# Substitutions in an antibody Fv against a Bacillaceae UPF0223 family protein

The starting design was an antibody Fv that sat against helices and an N-terminal loop of its target, a UPF0223 family protein from Bacillaceae.

Target: MSDQVYFPISQNWSTEEVIDVVQFFEVVHQAYMKGASREEIMSAYRAFQQVVPSKSEEKQHFKEYEKQSGEIPFYVVRNAKQAKAGAIIRMN

Starting Fv: VH: EVQLLESGGGLVQPGGSLRLSCAVSGITDRIYFINWVRQAPGKGLEWIGIILGSIIKNYATWAKGRFTISRDNSKNTVYLQMNSLRAEDTAVYYCARDELGPSGSLTIALWGQGTLVTVSS VL: DIQMTQSPSSVSASVGDRVTITCQSSPSDIKIDKSWYQQKPGKAPKLLIYEVSKLQSGVPSRFSGSGSGTDFTLTISSLQPEDFATYYCGGFVLSLLLGTFGGGTKVEIK

Computed backbone of the complex, before any changes:
Amino acid sequence: MSDQVYFPISQNWSTEEVIDVVQFFEVVHQAYMKGASREEIMSAYRAFQQVVPSKSEEKQHFKEYEKQSGEIPFYVVRNAKQAKAGAIIRMN
Amino acid sequence: EVQLLESGGGLVQPGGSLRLSCAVSGITDRIYFINWVRQAPGKGLEWIGIILGSIIKNYATWAKGRFTISRDNSKNTVYLQMNSLRAEDTAVYYCARDELGPSGSLTIALWGQGTLVTVSS
Amino acid sequence: DIQMTQSPSSVSASVGDRVTITCQSSPSDIKIDKSWYQQKPGKAPKLLIYEVSKLQSGVPSRFSGSGSGTDFTLTISSLQPEDFATYYCGGFVLSLLLGTFGGGTKVEIK
């Protein structure tokens, strides 16, 4: 893995919006590590969507994150949406 | 009260590696910004890189490839891994935390005391 | 990368003098969070001014910051013995997660 890191931040985002975006990708990463609850993932994703409401922009950010991390946010969100309440989503 | 304490400095031979630690205490937020900054003897401040949370990072161009910032959330500790060290990497290394200003700015505000790394034969 | 061009590199001054230090940031087309730091020998830097002109808690009112666009200044209205130190401007760009410092200004006793 390169020392380069995903950098999803827009100039238009306030600091609070940046934190919400980062929280989502932290939860995606958690799902690839120890696991994350369905509720944690969906809560973080909804906060992310408030900052990035365009699906086109969402896909761009997801693709850039995947390129740098090897983790796939789309699959994490999909698995959480399909899971029962209280489920722990583990991608490994 | 938020405090930062660097450790892990010392003498290392050229070509060697060293991992510095920044112990962070007194933080209640789960997301915070930690920078690494260095200062060679008699020289100015040189920004190395930053980590936001545990995975979002960036580095000065000169540091990319040799220096890696990481975080262990379970220990509230941020690390600086330095590889392929050279004499010019001799410096005091600081970790420093950003604070959010009332207009939404982020400013490096709280500094640790620093840890000395000496790269010499 | 962002750059801070700080001048002068040193100032020789007496107690009571007004001292002005300047910094120019680049590029001009991105929001840069601008700050000033004081560092005494053997000590960590200390934040003096953030958001161009806002005084950090506990910093004496003889310190002030001003500026617009890419140019900003630190002024010490009446230099005190404890103000002999090195001063750095700093910049941070949230959208790029990049920081930088100016080259420093050593304020020395005349």

All structures and binding outcomes described here came from computational prediction, not measurement. Residues are numbered sequentially along each chain, not by an antibody convention.

In CDR-H2, heavy L52 and I56 rested on target V22, heavy S54 hydrogen-bonded to target E26, and heavy I55 lay against target H29 and Y65. Heavy K57 and Y59 met the target's N-terminal loop. CDR-H3 gathered around target T15, while CDR-L3 reached target F7, I9, Q11, T15 and V18. Each trial was compared with the baseline, the best design up to that point.

## Heavy I56F

Heavy I56 had packed against target V22. Phenylalanine here was predicted to boost binding and entered the baseline. The ring kept V22 and added target F7 and F25, probably filling a hydrophobic patch that isoleucine only partly covered.

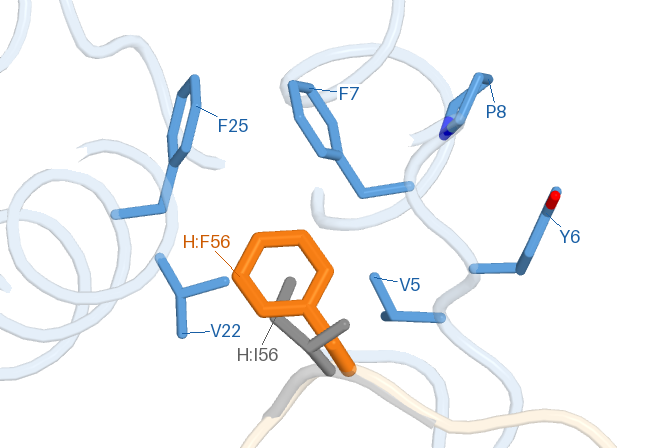
Heavy I56F near target F7, V22 and F25, with the old side chain gray, the new one orange and target residues blue. These views use one predicted model apiece and draw its polar contacts as dashes; only those that persist from model to model count as bonds in the text.

## Heavy F56M

This trial replaced the ring lying on target F7, V22 and F25 with methionine. Predicted binding hardly changed, and F56 stayed. M56 held F7 and V22 and exchanged F25 for target I9, suggesting that a long, flexible hydrophobe could serve as well as an aromatic one.

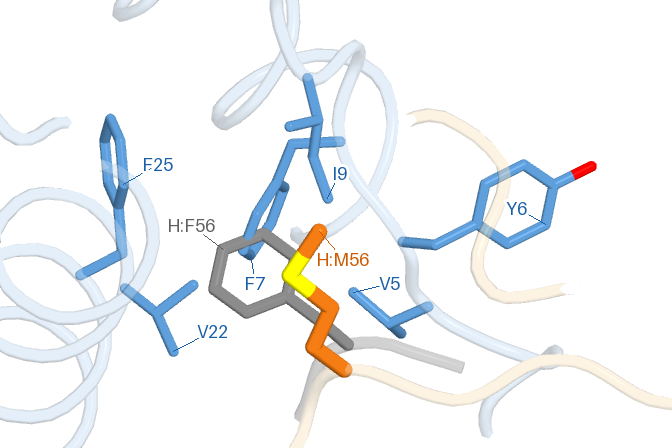
Heavy F56M with target F7, I9, V22 and F25.

## Heavy G104T

In the baseline, heavy G104 only grazed target T15. Threonine was predicted to leave the complex about as stable, and was not kept. It hydrogen-bonded to the backbone of target W13, while heavy T68 lost touch with target D3. The new bond may merely have replaced one to water.

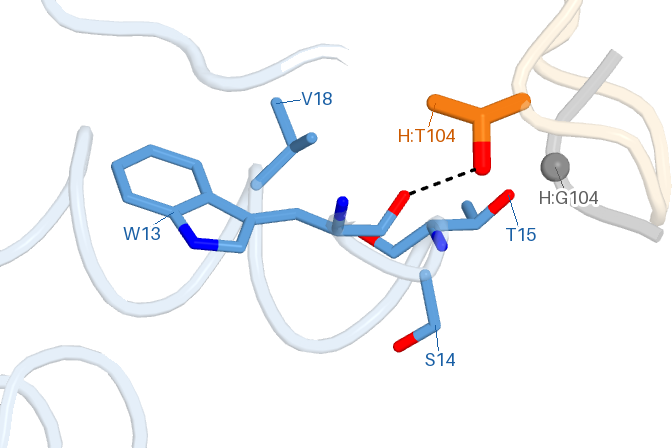
Heavy G104T beside target W13, S14 and T15.

## Heavy K57F

Heavy K57 had touched target D3 and made a backbone-to-backbone hydrogen bond with target V5. Phenylalanine made no appreciable difference to predicted binding, so lysine remained. F57 lay along target D3, Q4 and V5, but heavy I55 lost target F25 and heavy T68 lost D3. Gains and losses may have cancelled.

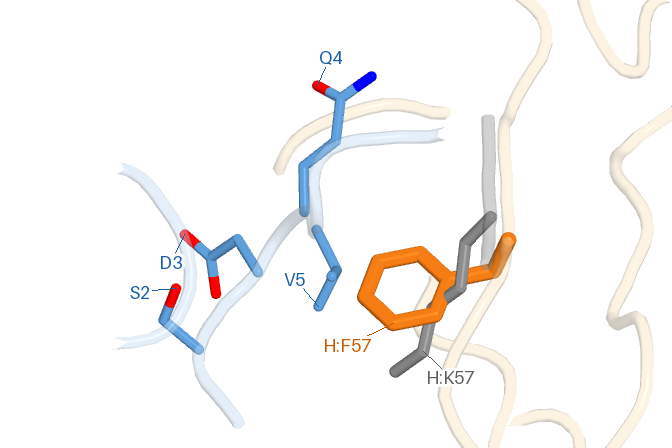
Heavy K57F alongside target D3, Q4 and V5.

## Heavy I55Q + L100I

Heavy I55 had contacted target M1, F25, H29 and Y65, with a backbone hydrogen bond to E26, and heavy L100 had rested on target T15. Together the substitutions were predicted to stabilize the complex, and both were carried forward. Q55 hydrogen-bonded to H29 and still touched Y65. I100 stayed on T15, which light L94 now also contacted. This trial alone could not apportion the gain.

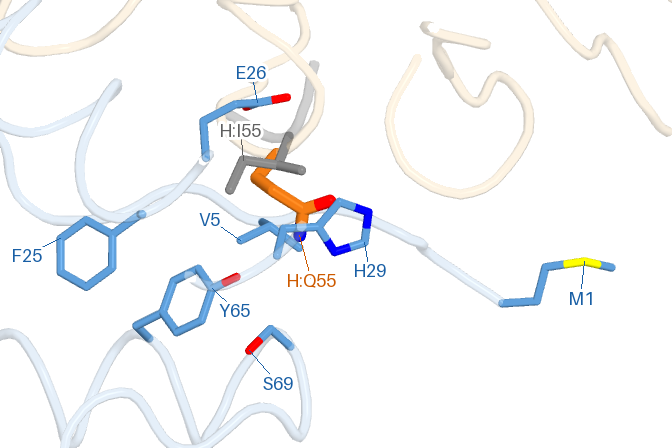
Heavy I55Q with target F25, E26, H29 and Y65.

## Heavy Q55I

Heavy Q55, hydrogen-bonded to target H29 and touching Y65, was returned to isoleucine with I100 left in place. Binding was predicted to be much the same, and Q55 was retained. I55 recovered its earlier contacts, so polar and hydrophobic solutions seemed equivalent here. That pointed to L100I as the likelier source of the preceding gain, perhaps through a better fit around target T15.

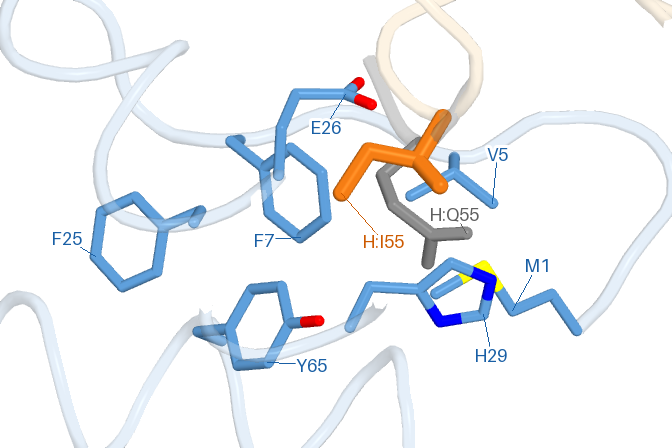
Heavy Q55I with target M1, F25, E26, H29 and Y65.

## Heavy S54R

Heavy S54 had hydrogen-bonded to target E26 through both backbone and side chain. Arginine was predicted to diminish binding sharply and was discarded. Yet R54 made a salt bridge and hydrogen bonds with E26 and touched target H29, while heavy R30 gained a salt bridge to target E16. The contacts did not explain the loss; possibly the long, charged side chain was costly to desolvate and fit into this turn.

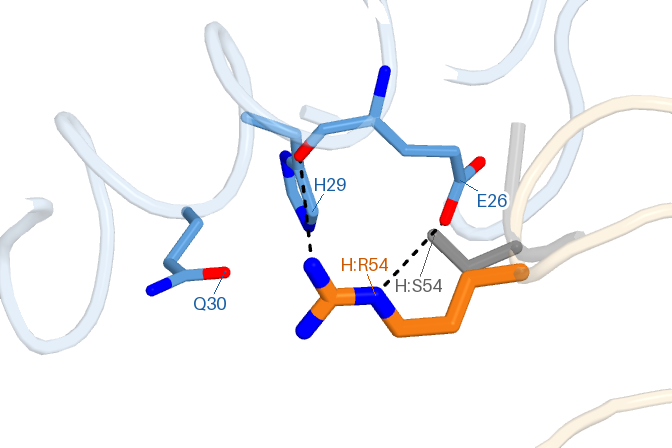
Heavy S54R near target E26, H29 and Q30.

## Heavy D98N

Heavy D98, in CDR-H3, had no persistent contact with the target. Changing it to asparagine was predicted to be neutral, and the baseline stood. N98 made no lasting contact either, so the charge here apparently mattered little.

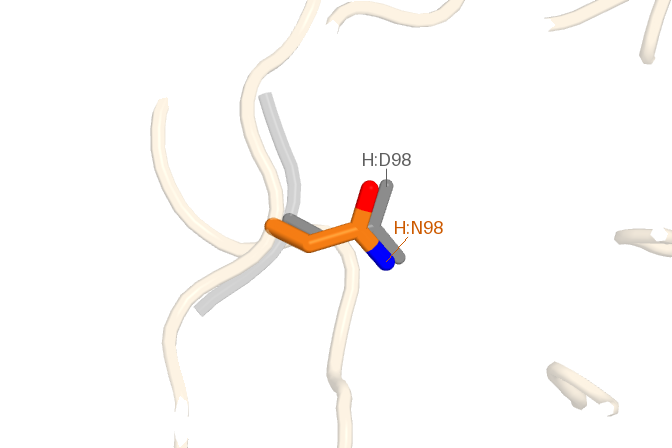
Heavy D98N, with no target residue close enough to draw.

## Heavy F56L

Leucine took the place of the phenylalanine on target F7, V22 and F25. The complex was predicted to be about equally stable, and F56 was kept. The pose shifted, however: L56 touched target F7 and H29, heavy L52 moved from V22 to F7 and target E26, and heavy Q55 lost H29. The rearrangement may have compensated for the smaller side chain.

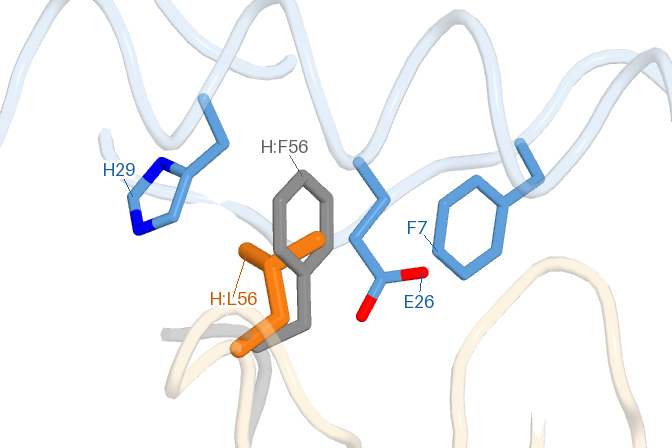
Heavy F56L with target F7, E26 and H29, the old binder laid onto the new pose.

## Heavy G53Q

Heavy G53 had made only glancing contact with target E26. The substitution was predicted to destabilize the complex and was dropped. Q53 formed a backbone hydrogen bond to E26, but the pose moved, heavy I31 and L52 both left target V22, and heavy Q55 lost its bond to target H29. The turn probably needed glycine's small size or backbone freedom.

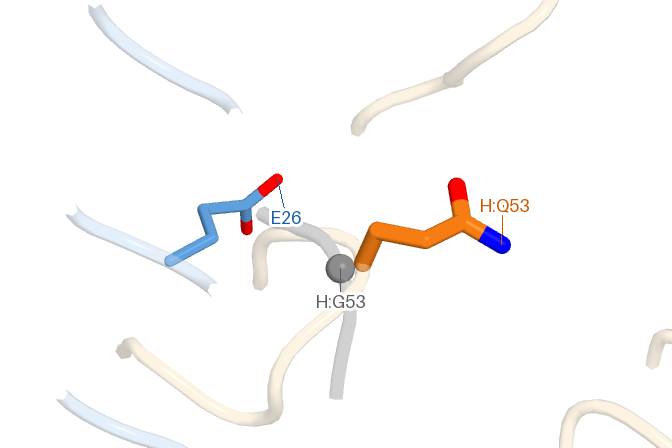
Heavy G53Q beside target E26, the old binder laid onto the new pose.

## Heavy F56E

Here glutamate replaced the ring packed against target F7, V22 and F25. It was predicted to diminish binding severely, and the baseline was unchanged. The variant could not be placed reliably on the target, so its contacts were unknown. Burying a carboxylate among hydrophobic side chains, near target E26, would plausibly be expensive.

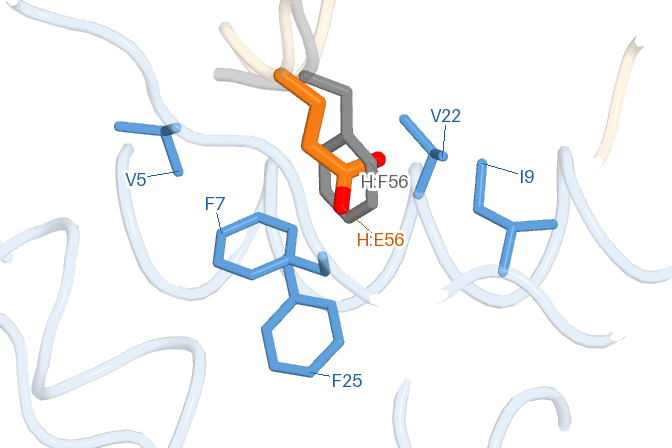
Heavy F56E with target F7, V22 and F25, the variant laid onto the earlier design's pose.

## Light L94K

Light L94 had lain against target T15 and V18. With lysine, the complex was predicted to be destabilized, so leucine stayed. K94 gave up that packing for a hydrogen bond to the backbone of target W13, which was probably poor payment for the lost nonpolar contact.

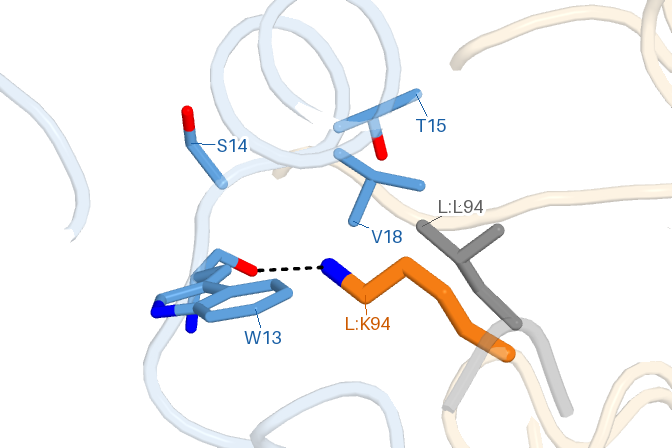
Light L94K near target W13, T15 and V18.

## Heavy S54G

This substitution removed the serine hydroxyl that bonded to target E26. Glycine was predicted to diminish binding and was not adopted. The backbone bond to E26 survived, and heavy Q55 gained one to the backbone of target F25, but the side-chain bond was gone. Taken with the arginine result, this suggested that a small polar side chain fitted best.

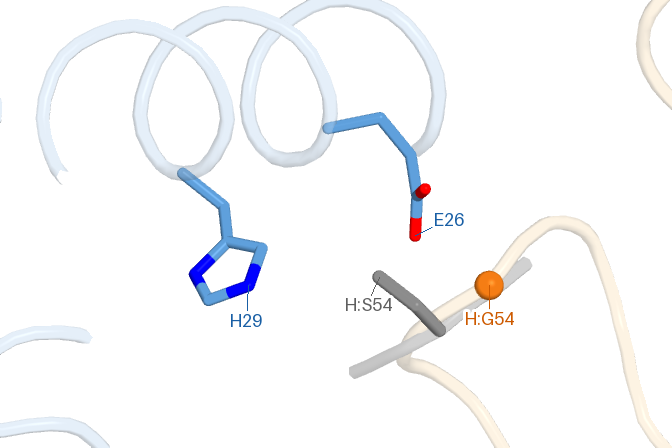
Heavy S54G with target E26 and H29.

## Light L98Q

Light L98, in CDR-L3, had made no steady contact with the target. Glutamine was predicted to boost binding and joined the baseline. Q98 did not engage the target either, so contacts offered no explanation. An indirect effect on the loop's conformation was one possibility.

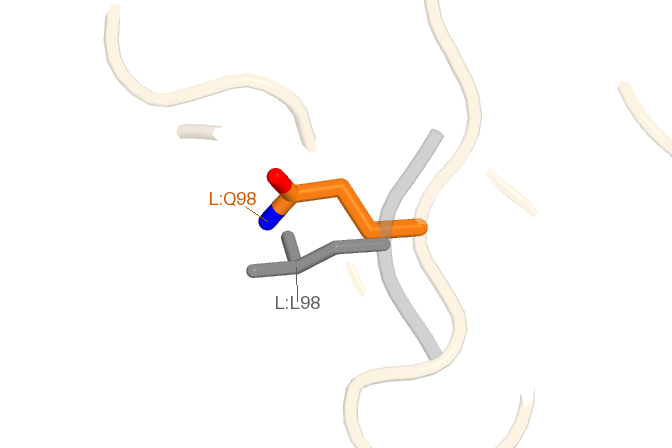
Light L98Q, with no target residue within drawing range.

## Heavy I31F + L106F

Heavy I31 had packed against target I19, V22, Q23 and E26, and heavy L106 against target T15. The pair of phenylalanines was predicted to destabilize the complex, and neither was kept. F31 retained the same partners, whereas F106 only brushed T15. Heavy F33 and L52 gained I19, and heavy N58 lost target Y6. The rings may have fitted less snugly, but neither could be blamed individually.

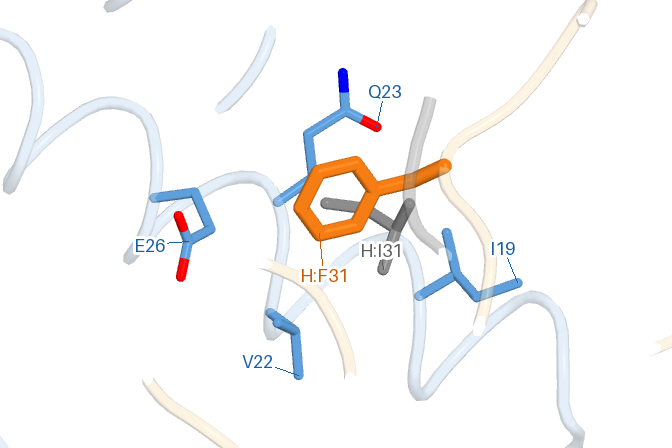
Heavy I31F with target I19, V22, Q23 and E26.

## Heavy F56L with light Q98 present

Leucine was again substituted for the ring on target F7, V22 and F25, now in the baseline carrying light Q98. This time it was predicted to diminish binding, and F56 remained. The pose shifted as before, with L56 on target F7 and H29 and heavy L52 off V22; heavy I31 also lost target E26. Why the outcomes differed was unclear, but leucine seemed an unreliable way to hold this patch.

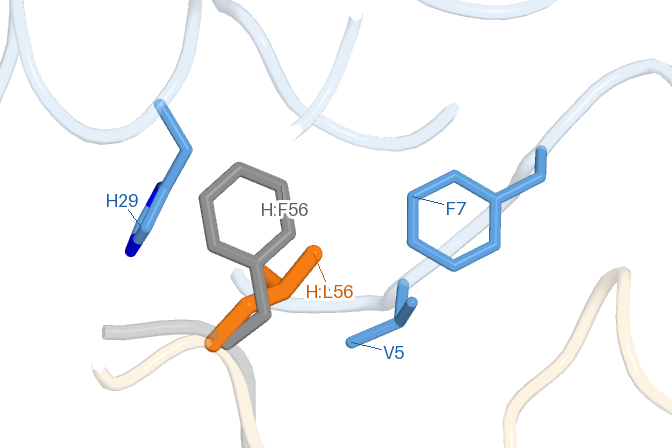
Heavy F56L with target V5, F7 and H29, the old binder laid onto the new pose.

## The resulting design

The best design carried heavy I55Q + I56F + L100I and light L98Q. It was predicted to bind far better than the starting Fv, with a confidently modelled interface.

Final Fv: VH: EVQLLESGGGLVQPGGSLRLSCAVSGITDRIYFINWVRQAPGKGLEWIGIILGSQFKNYATWAKGRFTISRDNSKNTVYLQMNSLRAEDTAVYYCARDEIGPSGSLTIALWGQGTLVTVSS VL: DIQMTQSPSSVSASVGDRVTITCQSSPSDIKIDKSWYQQKPGKAPKLLIYEVSKLQSGVPSRFSGSGSGTDFTLTISSLQPEDFATYYCGGFVLSLLQGTFGGGTKVEIK

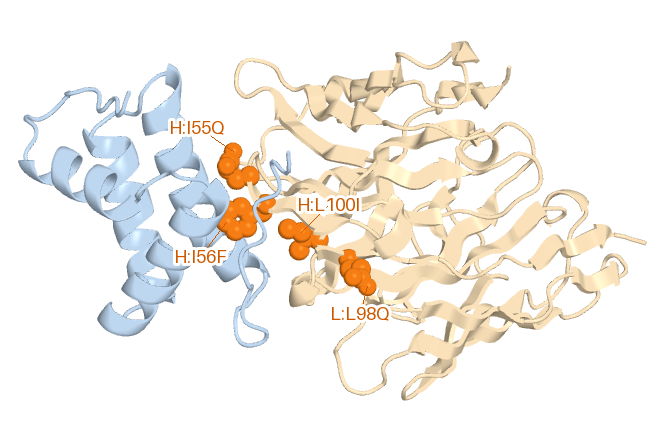
The whole final complex, with the target pale blue, the binder pale orange and side chains that differ from the start as orange spheres.

## What this target wants from a binder

The predictions favored a large hydrophobe at heavy 56, on the patch formed by target F7, V22 and F25. Phenylalanine and methionine both served, isoleucine did less well, and leucine let the pose slip. Heavy I31 and L52 also covered V22. At target E26, the preference was for a compact turn, with glycine at heavy 53 and serine at heavy 54. Heavy 55 accepted glutamine or isoleucine against target H29.

Around target T15 and V18, the favored design used aliphatic side chains: heavy I100, heavy L106 and light L94. Heavy 57, 98 and 104 tolerated the substitutions tried, and glutamine was preferred to leucine at light 98 despite lying off the interface.

The predictions argued against charge on the hydrophobic contacts at heavy 56 and light 94, long side chains at heavy 53 and 54, losing the heavy S54 hydroxyl, and paired phenylalanines at heavy 31 and 106. A new hydrogen bond or salt bridge was, by itself, no guarantee of better predicted binding.